# Side-chain changes in a nanobody designed against a PadR-domain protein

The target is a transcription regulator PadR N-terminal domain-containing protein from Halobacteriales.

Target sequence: MLFDDEAFQFRESLVKQNLDEILLLLVAHRSADTHGKGLMTDLVTVFDTHLSPGTVYPRLHDLESDGYLDVQELVRTKEYQVAHTDALVERITAAMEQHLALGLFFRAALDDLD

Starting nanobody, numbered sequentially along the chain: EVQLVESGGGLVQPGGSLRLSCAASGLPLLFLSLSWVRQAPGKGLEWIGTINPVGITYYNPSLKSLVTISRDNSKNTLYLQMNSLRAEDTATYYCAAGKAFNVSIGVGSLKYWGQGTTVTVSS

This is the structural model for those sequences.
């Protein structure tokens, strides 16, 4: 049974491998005033995943450098916003397609193993 | 920060129906597992049911025939429909949120709670 409530939990490694896309979605769904500390709290809330600042902040930096996030520097914190919504949608769509294709490949293989 | 606010409680006659609402802010409902929990006067917390991000619902078996949980992602609102209400359904009703694919039946994994809305079933 898919998503049995007692058995299913996102693996930390899977969240880390998709951290860029997850962070982009979390930023996109917050209004203004999105900081790294809030995003780390969101990861705990949504995925029960406790990632260190040393894991999360480099990804935020790279996303800014790559043009996916704008950063506003305040006195003691940085706030993030999505820079280009069409680029976000394109990136999330590509990630979704990769995961669905792999999932469907596994499903087909399971049907054949019987 | 996730904030949850319940509404729709009040006085209802035995045999009546009531729909409770829970407005969420801070994160979209599609990112969360959402539960309804109630507490009758002088009693402990009783889990009613949970809806996960893909819309699969789980219910307390003793309440399953009496309740329906639904949500409206465009309004960021969770609903509890209750039918054939009895005096023992008098309670404070809470909505609560946990991680996206809640792995626990019950109240132990719920991280954010509303303040509750009171339902009184009385003739």
């Amino acid at each position: 049974m898919l998503f049995d409530d007692e058995a299913f939990q996102f693996r930390e490694s899977l969240v880390k491998q998709n951290l860029d896309e997850i962070l982009l979605l979390l930023v996109a769904h917050r209004s203004a005033d999105t900081h790294g500390k809030g995003l780390m709290t969101d990861l705990v809330t949504v995925f029960d995943t406790h990632l260190s600042p040393g894991t999360v902040y480099p990804r935020l930096h790279d996303l800014e450098s790559d043009g996916y996030l704008d950063v506003q520097e305040l006195v003691r914190t940085k706030e993030y916003q999505v820079a280009h919504t069409d680029a976000l949608v394109e990136r999330i769509t590509a990630a979704m397609e990769q995961h669905l294709a792999l999932g469907l490949f596994f499903r087909a293989a399971l049907d054949d193993l019987d | 920060e996730v904030q949850l606010v319940e509404s729709g409680g009040g006085l209802v006659q035995p045999g009546g129906s009531l729909r409770l609402s829970c407005a969420a802010s801070g994160l979209p409902l599609l990112f969360l597992s959402l539960s309804w929990v109630r507490q009758a006067p002088g009693k402990g917390l009783e889990w009613i049911g949970t809806i996960n991000p893909v819309g699969i619902t789980y219910y307390n078996p003793s309440l399953k025939s009496l309740v329906t949980i639904s949500r409206d992602n465009s309004k960021n609102t969770l609903y509890l429909q209750m039918n054939s209400l009895r005096a023992e359904d008098t309670a404070t009703y809470y909505c609560a949120a946990g991680k996206a694919f809640n792995v626990s039946i019950g109240v132990g994994s719920l991280k954010y709670w509303g303040q509750g809305t009171t339902v009184t079933v009385s003739s």

All structures and binding outcomes described here come from computation, and none has been measured.

Mutant 1. The predicted affinity of Lys99Glu/Ala100Tyr is lower than that of the starting nanobody. These changes reverse a charge and add a large ring at adjacent positions in CDR3, the third binding loop. Neither design can be placed reliably on the target, so contacts cannot explain the loss, and neither change can be blamed alone.

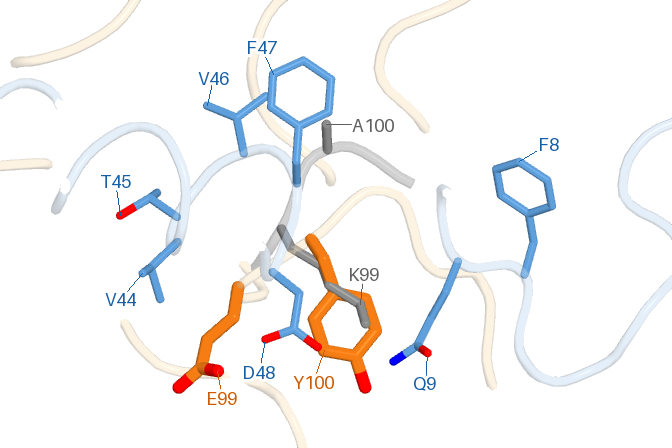
Lys99Glu/Ala100Tyr, with the old binder laid onto the new pose, old side chains in gray, new ones in orange, and target residues including Phe8, Val46 and Asp48 in blue. Throughout, dashed lines are the polar contacts of just the one model drawn; some don't hold up in repeat predictions, and the text doesn't count them.

Mutant 2. The Phe31Val/Val103Asn variant shows reduced binding in the prediction. CDR1 loses an aromatic ring, while CDR3 exchanges a hydrophobic side chain for a polar amide. Less nonpolar surface may be available for burial, but the binding geometry remains uncertain and the two effects cannot be separated.

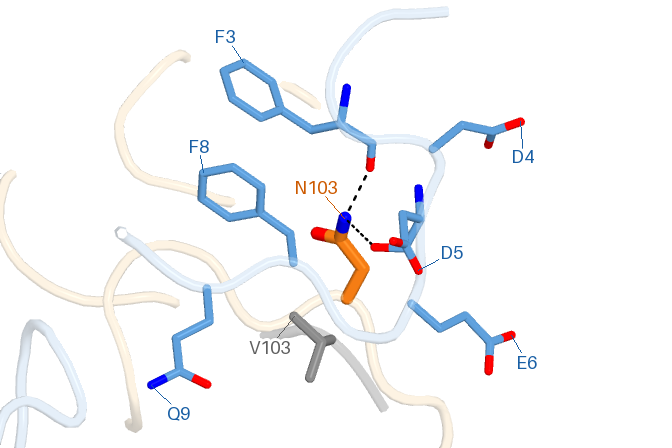
Val103Asn, shown with target residues Phe3 to Glu6, Phe8 and Gln9.

Mutant 3. With Leu32Val in place, the nanobody is expected to bind about as well as before. This CDR1 side chain becomes one carbon smaller and stays hydrophobic. There is no dependable model of its contacts in either form, and the change is set aside.

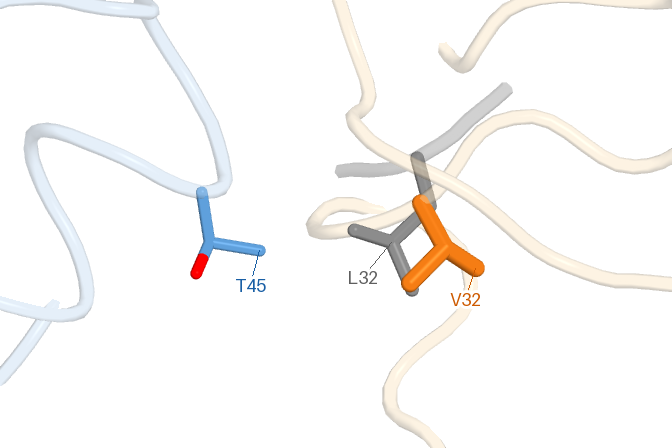
Leu32Val, shown with target Thr45.

Mutant 4. Predicted affinity falls with Phe31Leu. This single CDR1 change preserves hydrophobic character, which suggests that the size or flat face of the ring matters. The placement of both designs is too uncertain to identify a partner for it.

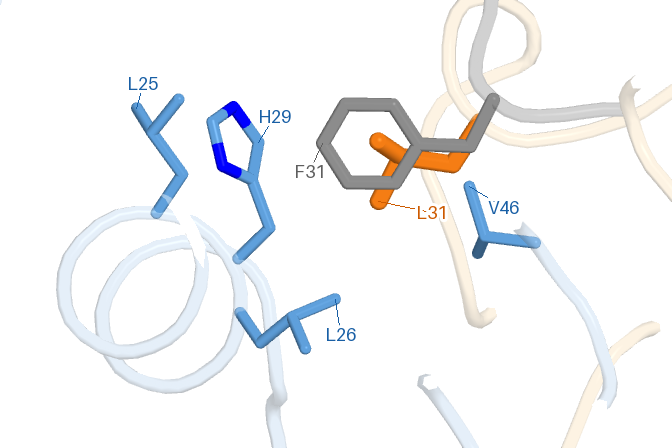
Phe31Leu, shown with target Leu25, Leu26, His29 and Val46.

Mutant 5. The Leu27Phe variant shows essentially unchanged binding in the model. Whereas the contacts of Leu27 in CDR1 cannot be assigned, the new ring rests against Asp42 and Val46 on a target helix. The better-defined geometry brings no clear advantage, so the starting nanobody remains the best design so far.

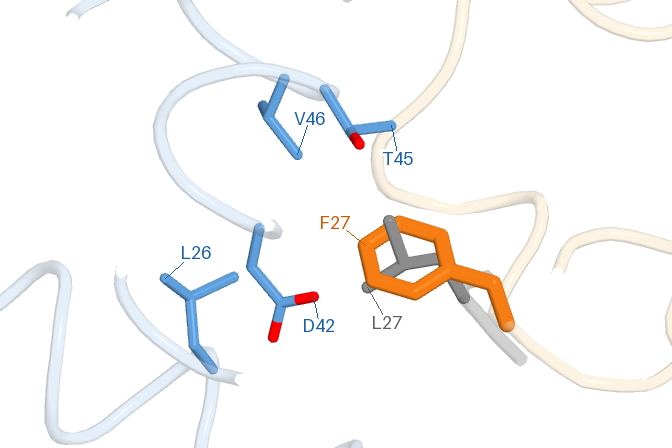
Leu27Phe, shown with target Leu26, Asp42, Thr45 and Val46.

Mutant 6. With Gly106Asp, the nanobody is predicted to bind better. The complex now has a credible geometry, although Asp106 in CDR3 only grazes target Glu6, and a marginal contact between two acids does not explain the gain. One possibility is that replacing a flexible glycine restricts the loop to more useful shapes. This mutant becomes the best design so far.

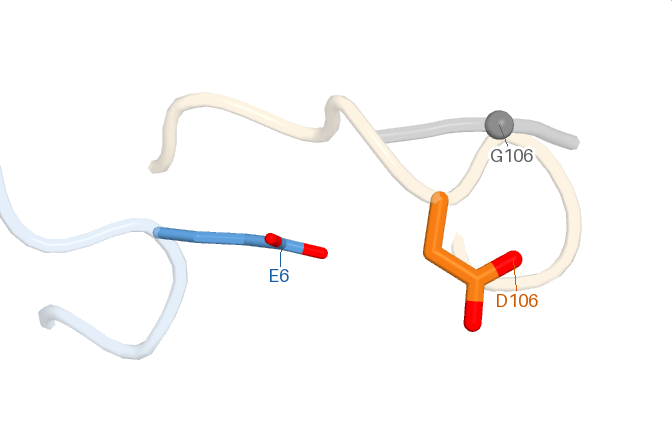
Gly106Asp, shown with target Glu6.

Mutant 7. Computed affinity for Tyr58Trp is lower than for the best design so far. Tyr58, in CDR2, forms a hydrogen bond to the backbone of Phe3 in a target loop. With tryptophan, the nanobody no longer has a well-defined position on the target. The double ring may be too bulky for this site, and tyrosine is kept.

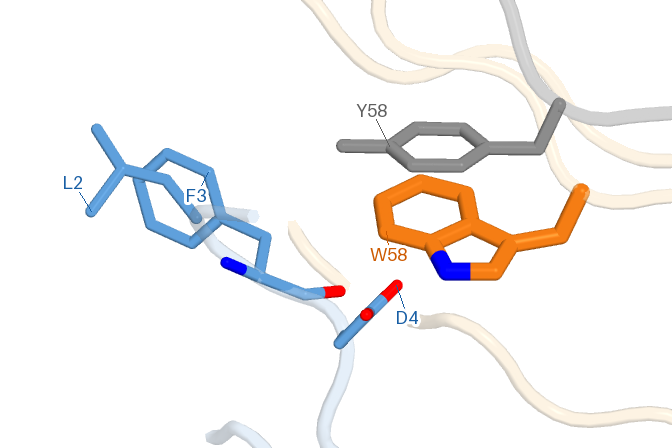
Tyr58Trp, shown with target Leu2, Phe3 and Asp4.

Mutant 8. The Gly98Ala/Ile105Arg variant shows greatly improved predicted binding. In CDR3, Gly98 has no lasting contact with the target, and alanine just reaches target Thr45. Ile105 only brushes target Glu6, whereas arginine lies against it and forms salt bridges with both Asp4 and Glu6. Elsewhere, nanobody Leu32 gains contact with target Val46, and nanobody Tyr58 with target Met1 and Asp4. A long, positive side chain suits this acidic stretch, but alanine may also stiffen the loop, so the credit belongs to the pair. Both changes are carried forward with Asp106.

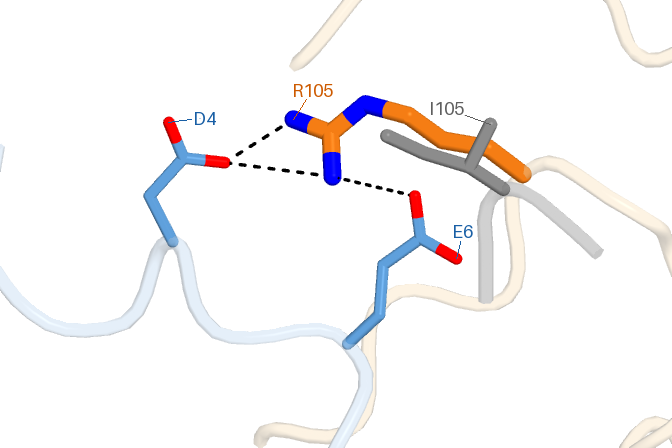
Ile105Arg, shown with target Asp4 and Glu6.

Mutant 9. With Asn102Arg added, the nanobody is expected to bind less well. Asn102 in CDR3 makes a hydrogen bond to the backbone of target Glu6. Arginine lies against the same residue but makes neither that bond nor a salt bridge. A nearby acid is apparently not enough to justify a positive charge, since the side chain must also fit. Asparagine stays.

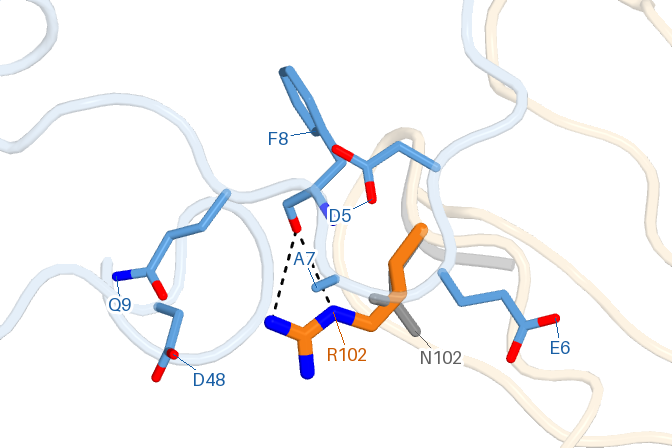
Asn102Arg, shown with target residues Asp5 to Gln9 and Asp48.

Mutant 10. Predicted affinity rises with Lys99Pro. Lys99 in CDR3 forms a hydrogen bond with target Gln9 and a salt bridge with target Asp48. Proline gives up both and sits against target Phe47 and Asp48, where a helix ends. Nanobody Val2 and Leu27 gain contacts with target Thr45 and Val46, respectively, while nanobody Tyr58 loses target Met1. The rigid ring may help seat the nanobody against the helix, and this could outweigh polar interactions that must compete with water. Pro99 joins the best design so far.

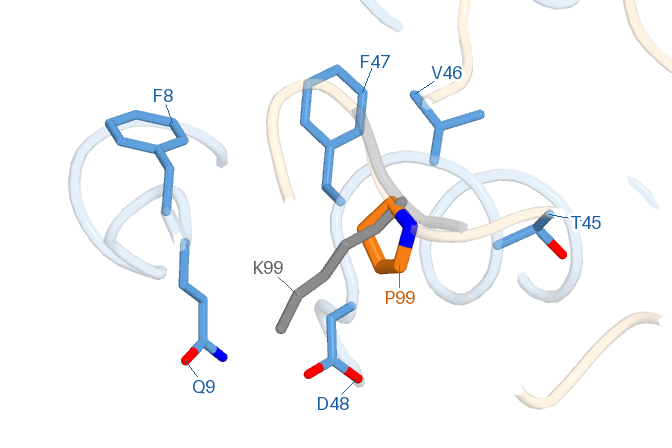
Lys99Pro, shown with target Phe8, Gln9 and Thr45 to Asp48.

Mutant 11. The Asn102Met variant shows about the same modelled binding. In the design containing Pro99, Asn102 already lacks its earlier hydrogen bond and only skims target Ala7 and Phe8. Methionine makes similarly faint contact with target Glu6 and Phe8. The position now seems peripheral, with little to gain or lose from this uncharged replacement, which is not kept.

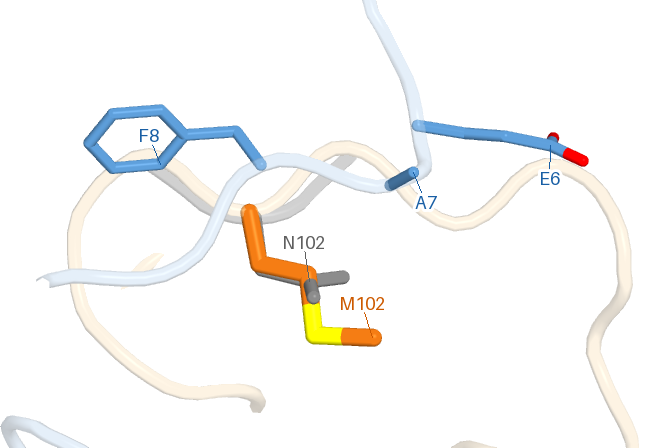
Asn102Met, shown with target Glu6, Ala7 and Phe8.

Mutant 12. With Asn52Phe/Phe101Tyr, the nanobody is predicted to bind far worse. In CDR2, the slight contact of Asn52 with target Phe3 becomes fuller packing with phenylalanine. In CDR3, Tyr101 meets the same target residues as Phe101, namely Phe3, Phe8 and Phe10. However, nanobody Tyr58 loses its hydrogen bond to the target Phe3 backbone. The added ring may crowd the loop, or the added hydroxyl may be poorly accommodated among nonpolar rings. This mutant cannot distinguish the two, and both changes are dropped.

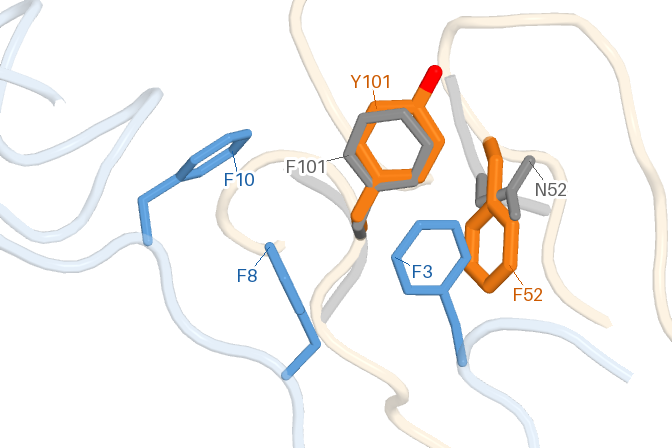
Asn52Phe/Phe101Tyr, shown with target Phe3, Phe8 and Phe10.

Mutant 13. Computed affinity is essentially unaltered by Ile56Leu. Ile56 in CDR2 makes no persistent target contact, and its isomer leucine only just reaches target Phe3. Moving a branch point at the edge of the interface appears to matter little, and isoleucine is retained.

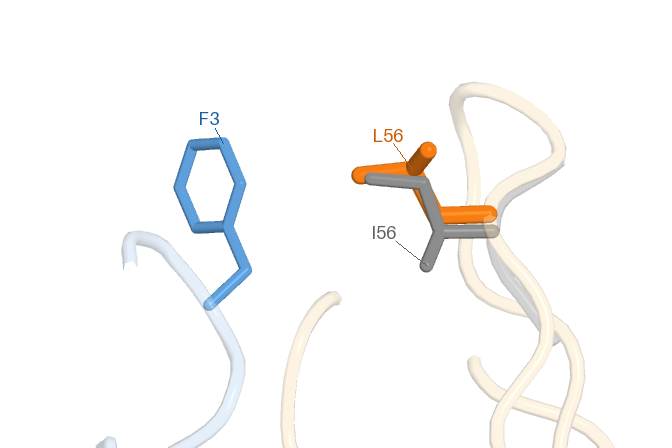
Ile56Leu, shown with target Phe3.

Mutant 14. The Tyr58Phe variant shows no clear difference in predicted binding. Removing the hydroxyl eliminates the hydrogen bond to the target Phe3 backbone, but the ring keeps its contact with target Asp4 and also rests on Phe3. Either the bond contributes little or the packing compensates for it. The best design so far keeps tyrosine.

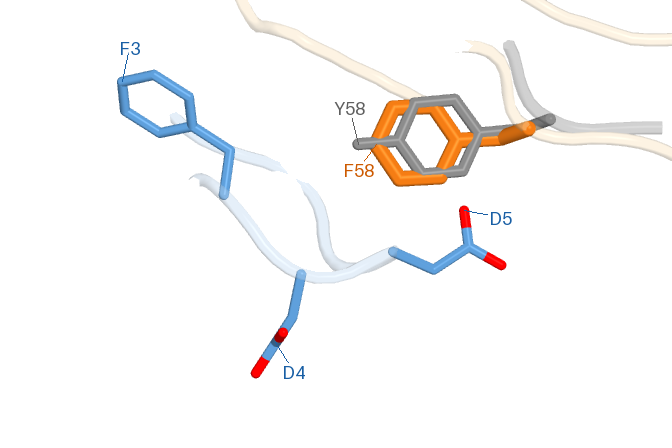
Tyr58Phe, shown with target Phe3, Asp4 and Asp5.

Mutant 15. With Tyr58Lys, the nanobody is again expected to bind about equally well. Lysine preserves the hydrogen bond to the target Phe3 backbone but loses the packing against target Asp4, and forms no salt bridge. Together with mutants 7 and 14, this suggests that position 58 can manage with either packing or a hydrogen bond, provided the side chain is less bulky than tryptophan. Lysine is not adopted.

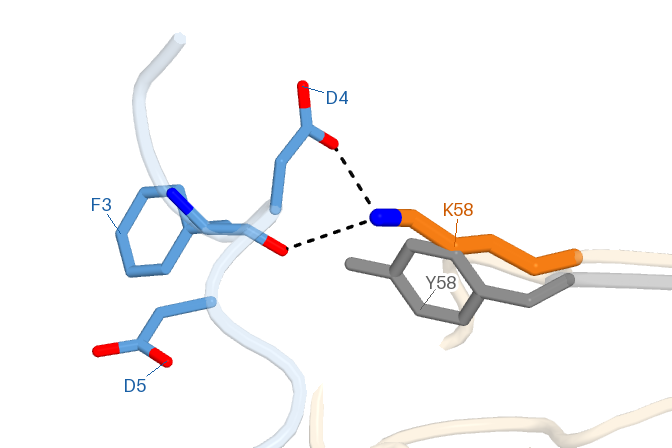
Tyr58Lys, shown with target Phe3, Asp4 and Asp5.

Mutant 16. Predicted affinity declines with Ala100Ile. Ala100 in CDR3 makes a backbone-to-backbone hydrogen bond with target Val46. Isoleucine keeps this bond and adds packing against target Phe10, Val46 and Phe47, but nanobody Tyr112 loses its hydrogen bond to target Thr45. The larger side chain may shift the loop, gaining local contact at the expense of the overall fit. A preference for a small residue here is also consistent with mutant 1, and alanine stays.

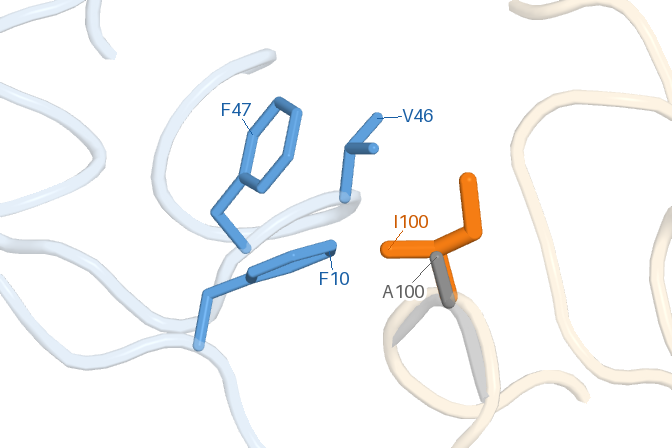
Ala100Ile, shown with target Phe10, Val46 and Phe47.

Mutant 17. The Phe101Leu variant shows sharply reduced binding in the model. Leucine still touches target Phe3, Phe8 and Phe10, but contacts disappear elsewhere: nanobody Leu27, Leu32 and Tyr58 part from target Asp42, Val46 and Asp4, respectively. Aromatic rings can meet edge to face or stack in ways that leucine cannot reproduce. The widespread losses suggest that Phe101 helps orient the whole nanobody, and it is retained.

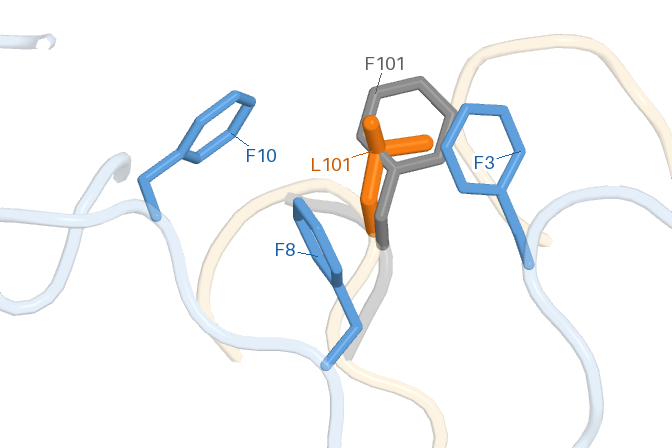
Phe101Leu, shown with target Phe3, Phe8 and Phe10.

Mutant 18. With Leu27Phe introduced into the best design so far, the nanobody is predicted to bind worse. Leu27 lies against target Asp42, Thr45 and Val46. Phenylalanine keeps these partners and adds target Leu26, but Val2 in the nanobody framework loses contact with target Thr45. The same change is neutral in mutant 5, so extra bulk may become costly only once neighboring residues are seated on the helix. Leucine stays.

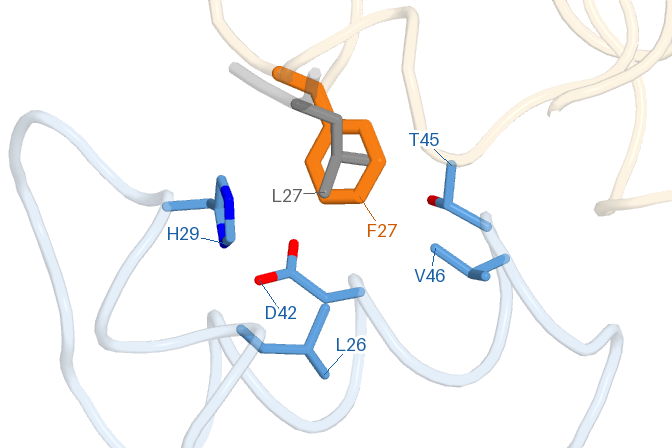
Leu27Phe, shown with target Leu26, His29, Asp42, Thr45 and Val46.

Mutant 19. Computed affinity drops steeply with Phe101Asn. Asparagine still reaches target Phe8 and Phe10 but loses Phe3. Nanobody Leu27 also loses target Asp42 and Val46, and nanobody Leu32 loses target Val46. A small polar amide is probably a poor match for this aromatic cluster and, as with leucine, the disturbance extends to CDR1. The change is rejected.

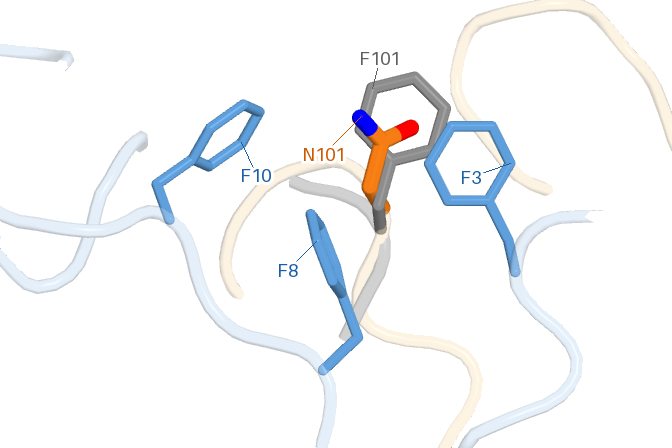
Phe101Asn, shown with target Phe3, Phe8 and Phe10.

The best design overall is mutant 10, which carries Gly98Ala/Lys99Pro/Ile105Arg/Gly106Asp. It is predicted to bind far better than the starting nanobody, and its interface is modelled with confidence.

Final sequence: EVQLVESGGGLVQPGGSLRLSCAASGLPLLFLSLSWVRQAPGKGLEWIGTINPVGITYYNPSLKSLVTISRDNSKNTLYLQMNSLRAEDTATYYCAAAPAFNVSRDVGSLKYWGQGTTVTVSS

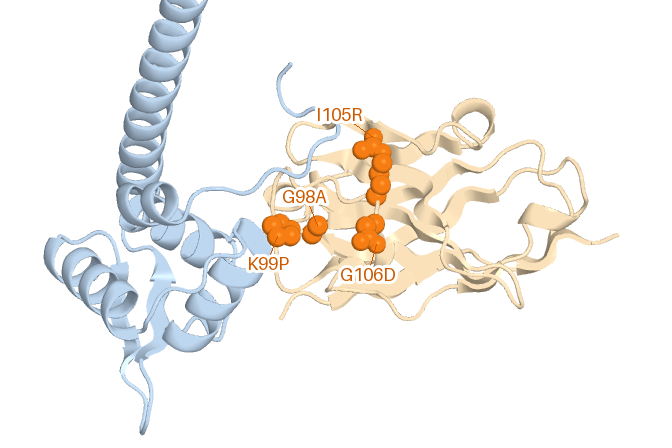
The final complex, with the target in pale blue, the nanobody in pale orange, and the side chains that differ from the start as orange spheres.

The predictions favor a binder that engages both the target's aromatic loop and its helical surface. At the loop, they favor phenylalanine at nanobody position 101, set against target Phe3, Phe8 and Phe10. Nanobody Tyr58 adds contacts with the target Phe3 backbone and Asp4, although phenylalanine or lysine serves about as well.

On the helices, the favored side chains are mostly hydrophobic. Nanobody Val2, Leu27 and Leu32 gather around target Thr45, with the leucines also covering Val46. Nanobody Pro28 meets target His29, and nanobody Phe31, preferred over leucine, meets target Leu26, His29 and Val46. In CDR3, the predictions favor a rigid Pro99 against target Phe47 and Asp48, a small Ala100 whose backbone bonds to target Val46, and preservation of the hydrogen bond from Tyr112 to target Thr45. They also favor Asp106 and the Ala98/Arg105 pair. None of these three is among the main contacts of the final model, so their contribution may be partly indirect.

The changes to avoid most, according to the predictions, are leucine or asparagine at nanobody position 101 and the Asn52Phe/Phe101Tyr pair. Tryptophan at 58, isoleucine at 100, arginine at 102 and, in the final design, phenylalanine at 27 are also disfavored. Each adds bulk, and in these models a larger side chain can gain contacts of its own while disturbing those already in place.